# Editing an antibody Fv against ribosomal protein bL28

The target was large ribosomal subunit protein bL28 from Orientia tsutsugamushi.

Target sequence: MSRVCELTGVSVQSGHNVSHSQRKTKRKFLPNLQNVSLFSDSLKKAFKFKVVARAIRTLDKVGGLDCYLLSASDKILSKFAIEVKKIIKNNGSKSS

Starting Fv, with heavy (H:) and light (L:) chains each numbered sequentially: VH: EVQLVESGGGLVQPGGSLRLSCAASGFEAKAGYIHWVRQAPGKGLEWVASIYFLFNHTYYADSVKGRFTISADTSKNTAYLQMNSLRAEDTAVYYCARRGIFSSFAYWGQGTLVTVSS VL: DIQMTQSPSSLSASVGDRVTITCRASQSIDNLVAWYQQKPGKAPKLLIYSTSNLQSGVPSRFSGSRSGTDFTLTISSLQPEDFATYYCQQLGSSPYTFGQGTKVEIK

The predicted pose of the binder on its target:
């Protein structure tokens, strides 16, 4: 739950059981998530998400938070990310 | 890599018109977000206009509202700034910029000079 | 509109000096401040985002900090390539206003 990227749904693997080194693989089990403030240009505000570093590169390629959220499946997004996506959609439909 | 290239600057008389282009590469243009920032000679930076292509939302500084129009052609990966009713105070280098995901303007073009003189 | 009051407007310094430039926001903007370096005839180059985060490729002698609505860019040991004009920018709300700039000149 808390070890899942809010924007991609990727979890850091809890570990592989290799018969001879289970202890060593467990040292890498915690997700490497970082809290980042990502700016929504349409809402003119930043929102905090817990993400993996790969998500940051993806956001930059796609052109930002708004474009990413609107194209992403709700199935991979956190509840908070879905709520932000809804706000972005509502703002877009009101303005022209 | 993200690249932005401005063009269309030049010399124009007061009351005249000019169209600037910002050609973008290295990201999906239809999802792109472009800002125009200008710098008068010897002066600081001033935000001018922004377009968010996905919703066709446009935003303007008060100093240019009603005179400037920002638009985009996603098939050409290009944003435009149509500048009408130009005044001497519009003389500046015009940069296009794209916001990075941490809200800063991480990507800038080289600028194009617009000179408005009588 | 949020005003960014940048000081000083210019300074003279020698290579090796510690240089400090400040911006004061007219209201709270969280940590949403960027710092840019601009050399004559060139576009601005992003140095610092979100108050204190170093942009990729920027030397570690550059740093940023905040105290309330006061934001600071520091160059710990000035190098010859650092003589330029520096701008802060607030990104808390549109219009995304810039400070007026600080010209750093060789002494």
């Amino acid at each position: 739950m808390s070890r899942v990227c809010e924007l991609t749904g990727v979890s850091v693997q809890s570990g592989h059981n290799v018969s001879h080194s289970q202890r060593k693989t467990k040292r890498k089990f915690l997700p490497n998530l970082q809290n980042v403030s990502l700016f929504s240009d349409s809402l003119k505000k930043a929102f905090k998400f817990k993400v993996v570093a790969r998500a940051i590169r993806t956001l930059d390629k796609v052109g930002g938070l708004d474009c990413y959220l609107l194209s992403a499946s709700d199935k991979i997004l956190s509840k908070f990310a879905i709520e932000v996506k809804k706000i972005i959609k509502n703002n877009g439909s009101k303005s022209s | 890599e993200v690249q932005l290239v401005e063009s269309g600057g030049g010399l124009v008389q007061p009351g005249g018109s000019l169209r600037l282009s910002c050609a973008a590469s290295g990201f999906e243009a239809k999802a792109g977000y472009i800002h125009w920032v200008r710098q008068a000679p010897g002066k600081g930076l001033e935000w001018v206009a922004s377009i968010y292509f996905l919703f066709n939302h446009t935003y303007y500084a008060d100093s240019v509202k009603g005179r400037f129009t920002i638009s985009a052609d996603t098939s050409k990966n290009t944003a435009y700034l149509q500048m009408n009713s130009l005044r001497a105070e519009d003389t500046a280098v015009y940069y296009c910029a794209r916001r990075g995901i941490f809200s800063s303007f991480a990507y800038w073009g080289q600028g194009t000079l617009v000179t408005v003189s009588s | 509109d949020i005003q960014m009051t940048q000081s000083p407007s210019s300074l003279s310094a020698s290579v090796g000096d510690r240089v400090t430039i400040t911006c004061r926001a007219s209201q709270s903007i969280d940590n949403l401040v960027a710092w840019y370096q601009q050399k004559p005839g060139k576009a601005p180059k992003l140095l610092i985002y979100s108050t204190s985060n170093l942009q990729s490729g920027v030397p570690s002698r550059f740093s940023g900090s905040r105290s309330g609505t006061d934001f600071t860019l520091t160059i710990s040991s000035l190098q010859p390539e650092d003589f330029a004009t520096y701008y802060c920018q607030q990104l808390g709300s549109s219009p995304y206003t810039f400070g007026q700039g600080t010209k750093v000149e060789i002494k």

Every structure here was modelled, and every binding outcome was predicted rather than measured.

## F to W at position H:55

Changing F to W at position H:55 was predicted to improve binding greatly. Both rings, in CDR-H2, lay against target L70, I88 and G92, so the larger indole may have covered that helical patch better. Elsewhere, H:A31 and H:Y33 gained contacts, while H:L54 eased off target L70. This design became the parent.

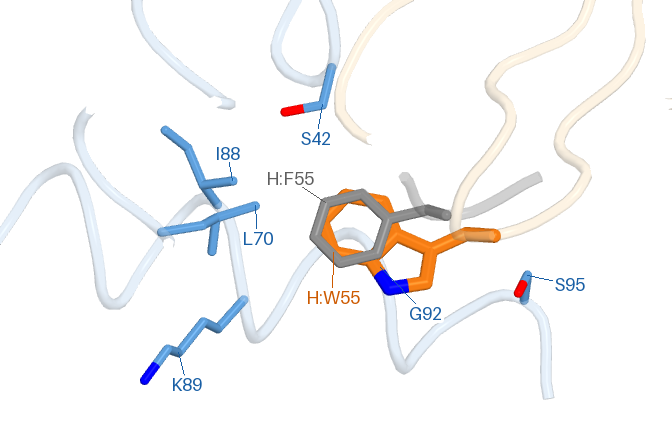
F to W at H:55 near target L70, I88 and G92, with the old side chain gray, the new one orange and target residues blue. Only one of the repeated predictions is pictured each time, with dashes for its possible hydrogen bonds; the text follows the consensus of the predictions, so the two can differ.

## R to D at position H:99

With R to D at position H:99, the design scored far below the parent. The CDR-H3 arginine had rested against target F39 and formed a salt bridge with target D41. The variant could not be placed reliably, but aspartate would plausibly turn that attraction into repulsion.

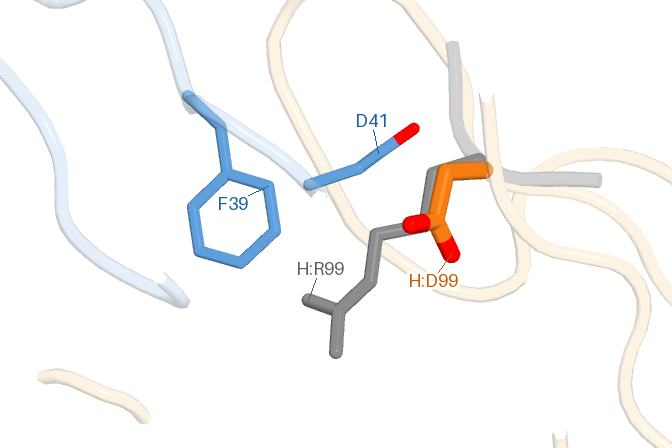
R to D at H:99, beside target F39 and D41.

## A to Q at position H:31

The predicted effect of A to Q at position H:31 was strongly negative. This CDR-H1 alanine had sat against target D66 and C67. No dependable binding geometry emerged, so a poor match between that surface and a flexible polar amide remained only a guess.

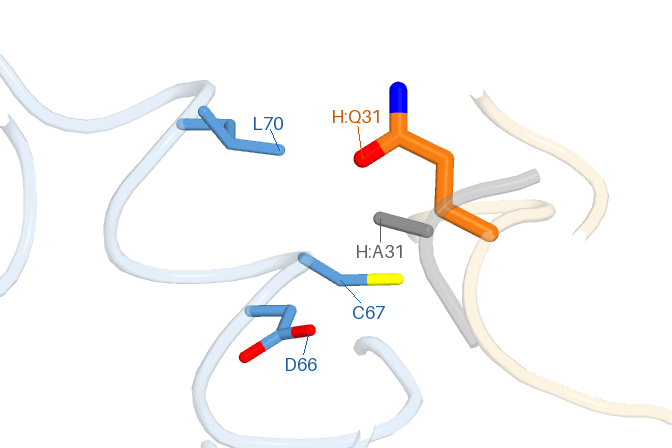
A to Q at H:31, overlaid on the parent's pose near target D66, C67 and L70.

## W to L at H:55, R to Q at H:99, I to V at H:101

Together, these edits were predicted to destabilize the complex severely, and its arrangement became uncertain. They removed the indole and the charge that had paired with target D41, and shortened the CDR-H3 isoleucine lying against target L38, L59 and D60. Any of these losses could have mattered.

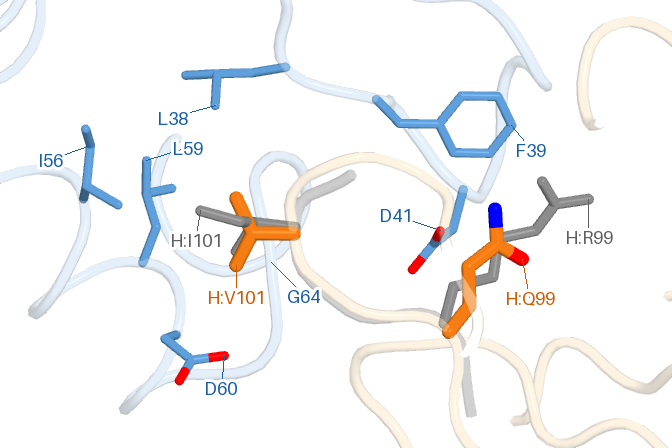
I to V at H:101 and R to Q at H:99, with target L38, F39, D41 and L59.

## L to F at position H:54

Replacing L with F at position H:54 was predicted to impair binding. The CDR-H2 leucine had only grazed target L70, and phenylalanine found no lasting contact. The extra hydrophobic bulk bought no packing, although so small a contact change did not fully explain the decline.

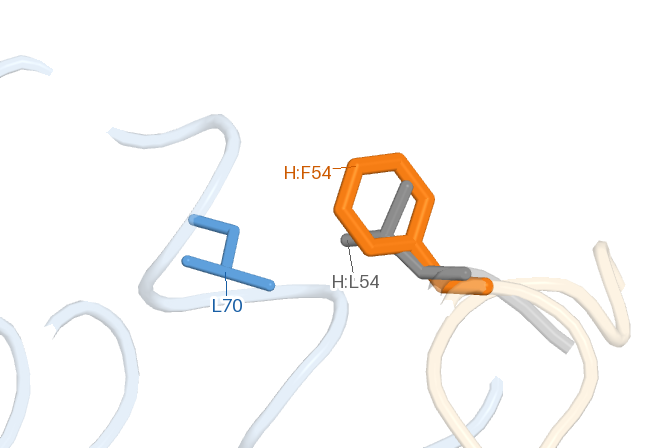
L to F at H:54, near target L70.

## Y to W at position H:33

Y to W at position H:33 made the Fv much less likely to bind, by the model. This CDR-H1 residue had made a backbone hydrogen bond to target D41 and packed against target D41 and K44. The indole may have been too bulky, but there was no trustworthy pose to confirm it.

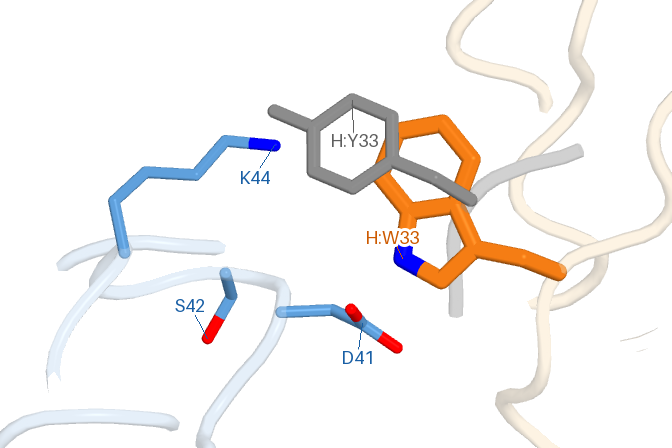
Y to W at H:33, with target D41, S42 and K44.

## Y to L at H:33, G to S at H:100, I to E at H:101

This combination scored far below the parent and gave no reliable complex. Glutamate would bring a charge toward nonpolar target L38 and L59, and leucine removed the ring beside target K44. H:G100 had made no steady contact, though glycine can permit unusual loop shapes. The effects could not be separated.

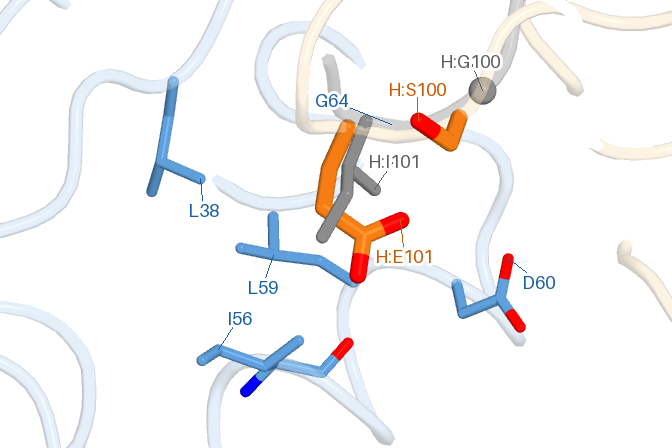
I to E at H:101 and G to S at H:100, near target L38, I56, L59 and D60.

## Y to R at H:33, W to L at H:55, H to N at H:57

These edits were predicted to impair binding sharply. Each removed a ring from the interface, including that of H:H57 in CDR-H2, which had met target G92 and S95. Lost packing was a reasonable suspect, but the model could not position the variant with confidence.

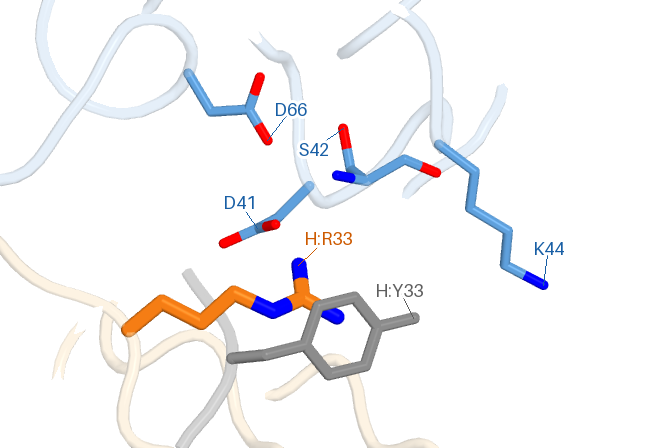
Y to R at H:33, with target D41, S42, K44 and D66.

## F to Y at position H:102

F to Y at position H:102 was predicted to stabilize the complex, and the edit was carried forward. The CDR-H3 phenylalanine had brushed target S37, L38 and F39, while tyrosine brushed S37 and F39. A hydroxyl might suit a partly exposed position, but the contacts did not explain the gain.

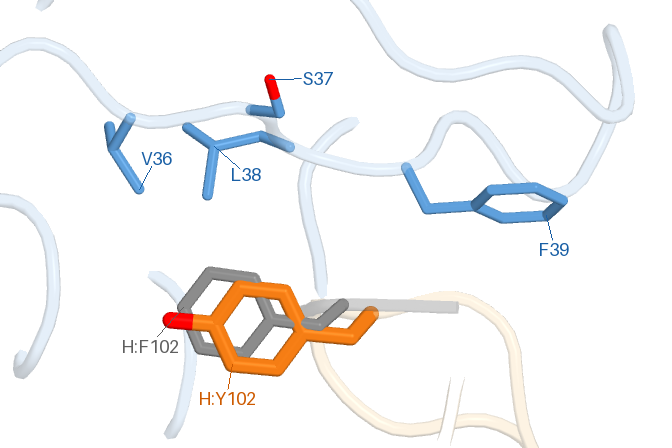
F to Y at H:102, alongside target S37, L38 and F39.

## Y to H at position H:107

The design with Y to H at position H:107 scored below its new parent. Tyrosine, at the end of CDR-H3, had hydrogen-bonded to target D60, whereas histidine held no persistent contact. The cost could have come from losing the bond or from introducing the polar imidazole.

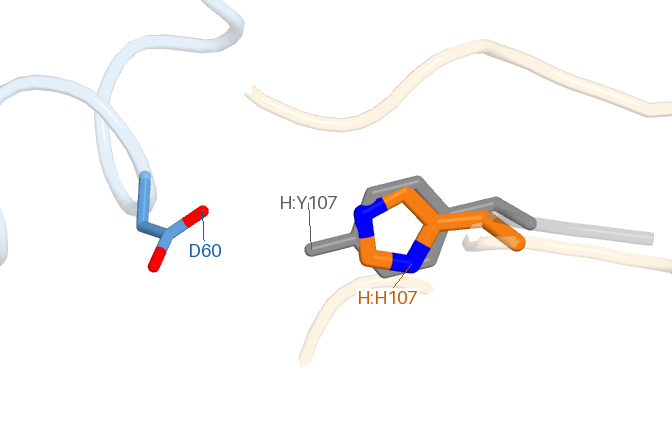
Y to H at H:107, near target D60.

## Y to R at H:33, R to Q at H:99, S to G at H:103

The joint predicted effect was strongly negative. H:R33 gained a salt bridge with target D41 but sat near the like charge of target K44. H:Q99 lost the original bridge, and both it and H:G103 only skimmed target F39. H:W55 also left target I88. The new bridge and some added packing elsewhere apparently could not compensate.

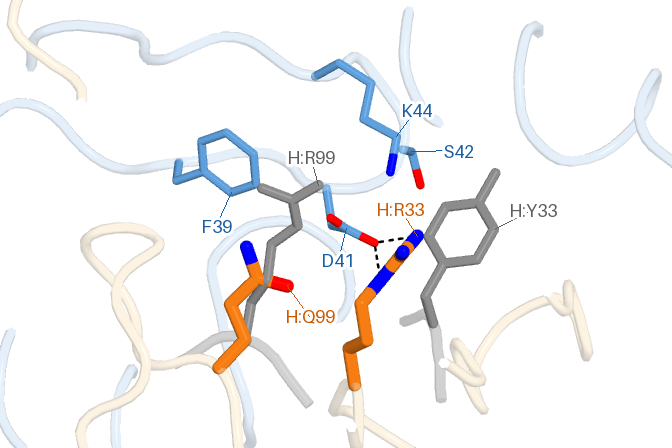
Y to R at H:33 and R to Q at H:99, with target F39, D41 and K44.

## V to L at position L:33

V to L at position L:33 left predicted binding essentially unchanged. Neither side chain at this CDR-L1 position engaged the target steadily, consistent with a conservative swap outside the interface. The parent was kept.

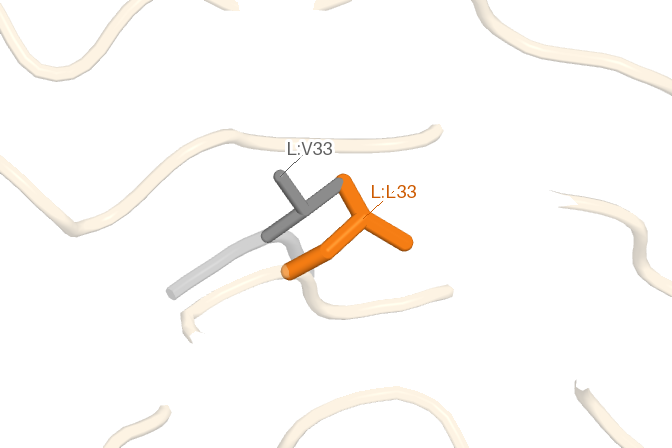
V to L at L:33, with no target residue close enough to draw.

## Y to H at position H:33

Changing Y to H at position H:33 was predicted to destabilize the complex greatly. Histidine still lay against target D41, but the backbone hydrogen bond and the packing with target K44 disappeared. H:F27, H:A31 and H:W55 lost contacts while H:E28 and H:L54 gained some, suggesting that the smaller ring altered how the Fv sat.

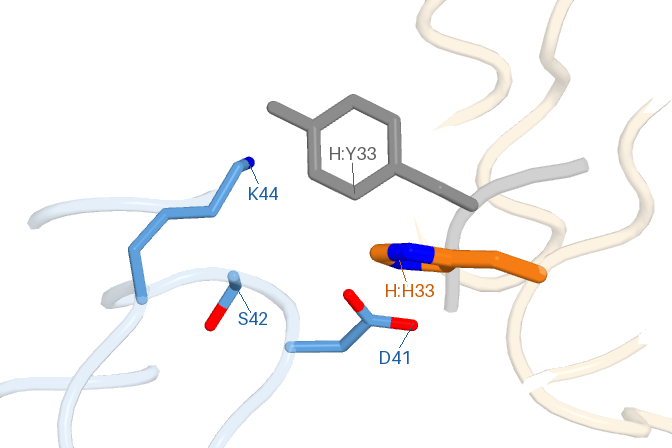
Y to H at H:33, beside target D41, S42 and K44.

## A to Y at H:31, S to G at H:103, N to D at L:31

This design scored above the parent and replaced it, carrying all three edits forward. H:Y31 kept alanine's contacts with target D66 and C67 and also reached L70, while H:W55 traded target L70 for S42. H:G103 loosened the contact with target F39, H:Y102 settled against target L38, and L:D31 had no steady partner. Tyrosine's reach offered a plausible explanation, but no edit was isolated.

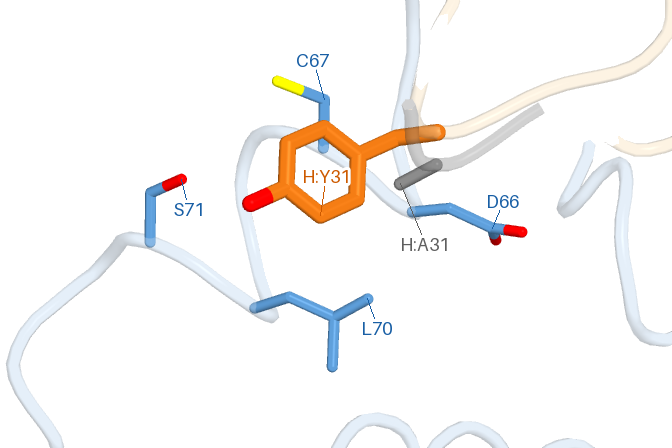
A to Y at H:31, with target D66, C67, L70 and S71.

## G to N at H:32, Y to R at H:33, I to V at H:101

By the model, this combination was less likely to bind. H:N32 gained a hydrogen bond to the backbone of target G63 as H:R98 lost its own. H:R33 kept packing but lacked the backbone bond to target D41. H:V101 preserved the backbone pairing with target F39 yet no longer reached target I56. Blame could not be assigned to one edit.

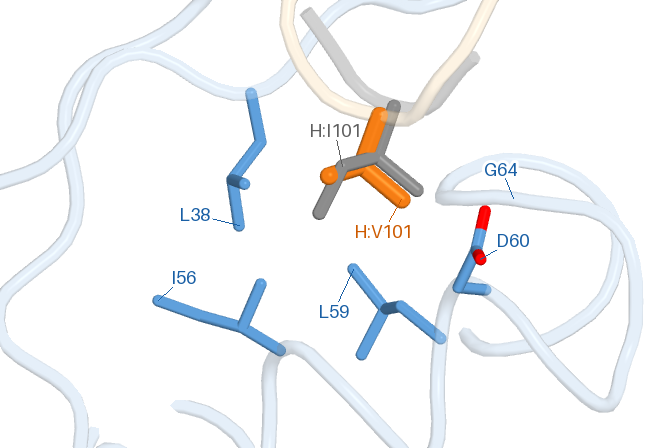
I to V at H:101, among target L38, I56, L59 and D60.

## Y to L at position H:31

Y to L at position H:31 was predicted to impair binding severely. Where tyrosine had spanned target D66, C67 and L70, leucine made only glancing contact with C67. This single edit supported the idea that the broad ring mattered in the parent and that hydrophobicity alone was insufficient.

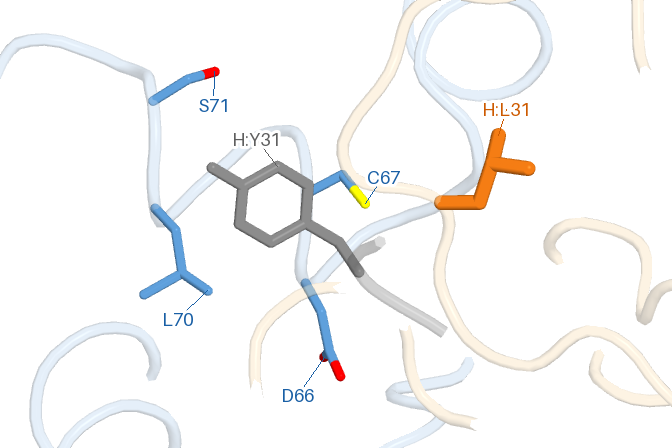
Y to L at H:31, near target D66, C67 and L70.

## N to D at position H:56

The predicted effect of N to D at position H:56 was neutral, and the edit was not kept. Despite sitting next to H:W55 in CDR-H2, neither residue held a target contact, which probably explained why the added charge was tolerated.

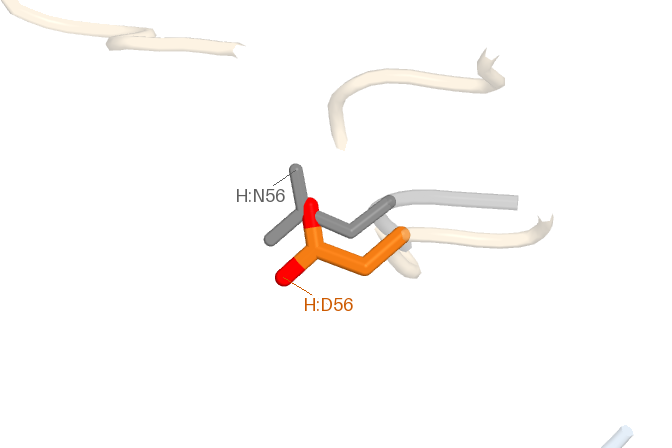
N to D at H:56, with no target residue near enough to show.

## Y to I at position H:107

With Y to I at position H:107, the design scored about level with the parent, which was retained. The hydrogen bond to target D60 vanished, as did packing between H:R98 and target G63. The bond therefore looked dispensable here. The contacts did not reveal why histidine, tried in an earlier parent, had fared worse.

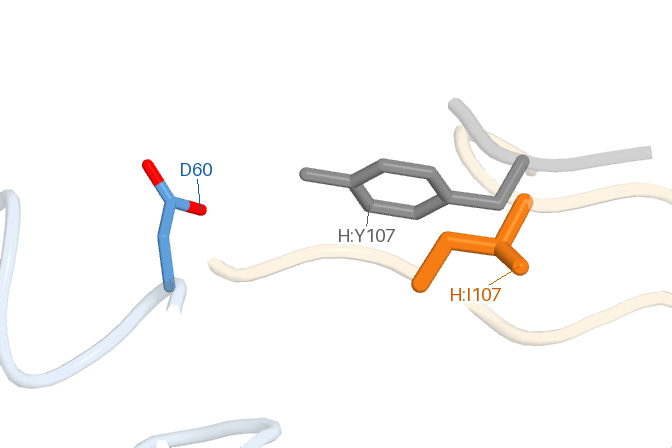
Y to I at H:107, beside target D60.

## The resulting Fv and the target's preferences

The best design scored far above the start and had a confidently modelled interface. It carried A to Y at H:31, F to W at H:55, F to Y at H:102, S to G at H:103 and N to D at L:31.

Final sequence: VH: EVQLVESGGGLVQPGGSLRLSCAASGFEAKYGYIHWVRQAPGKGLEWVASIYFLWNHTYYADSVKGRFTISADTSKNTAYLQMNSLRAEDTAVYYCARRGIYGSFAYWGQGTLVTVSS VL: DIQMTQSPSSLSASVGDRVTITCRASQSIDDLVAWYQQKPGKAPKLLIYSTSNLQSGVPSRFSGSRSGTDFTLTISSLQPEDFATYYCQQLGSSPYTFGQGTKVEIK

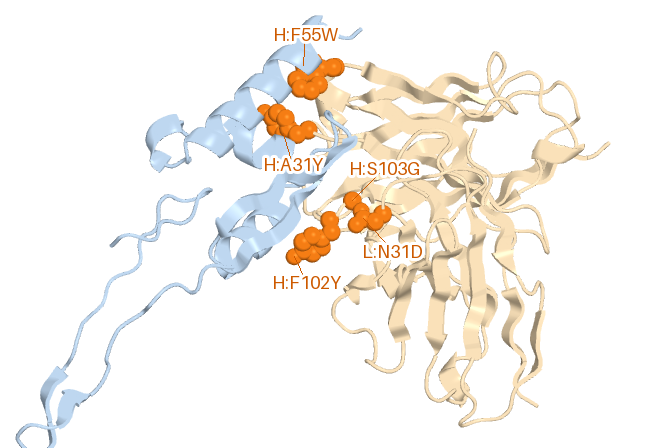
The whole final complex, with the target pale blue, the binder pale orange and side chains that differ from the start as orange spheres.

The predictions favored an interface carried by the heavy chain, with particular aromatics at particular sites: tyrosine at H:31 across target D66, C67 and L70, tyrosine at H:33 against target D41 and K44, and tryptophan at H:55 against target I88 and G92. In CDR-H3, they favored arginine at H:99 to meet target F39 and D41, and tyrosine over phenylalanine at H:102. Isoleucine at H:101 appeared to suit the nonpolar patch of target L38, I56 and L59, although it was only changed alongside other edits.

By the same predictions, the choices to avoid were an acid at H:99, glutamine or leucine at H:31, phenylalanine at H:54, histidine at H:107, and replacement of H:Y33, even by tryptophan or histidine.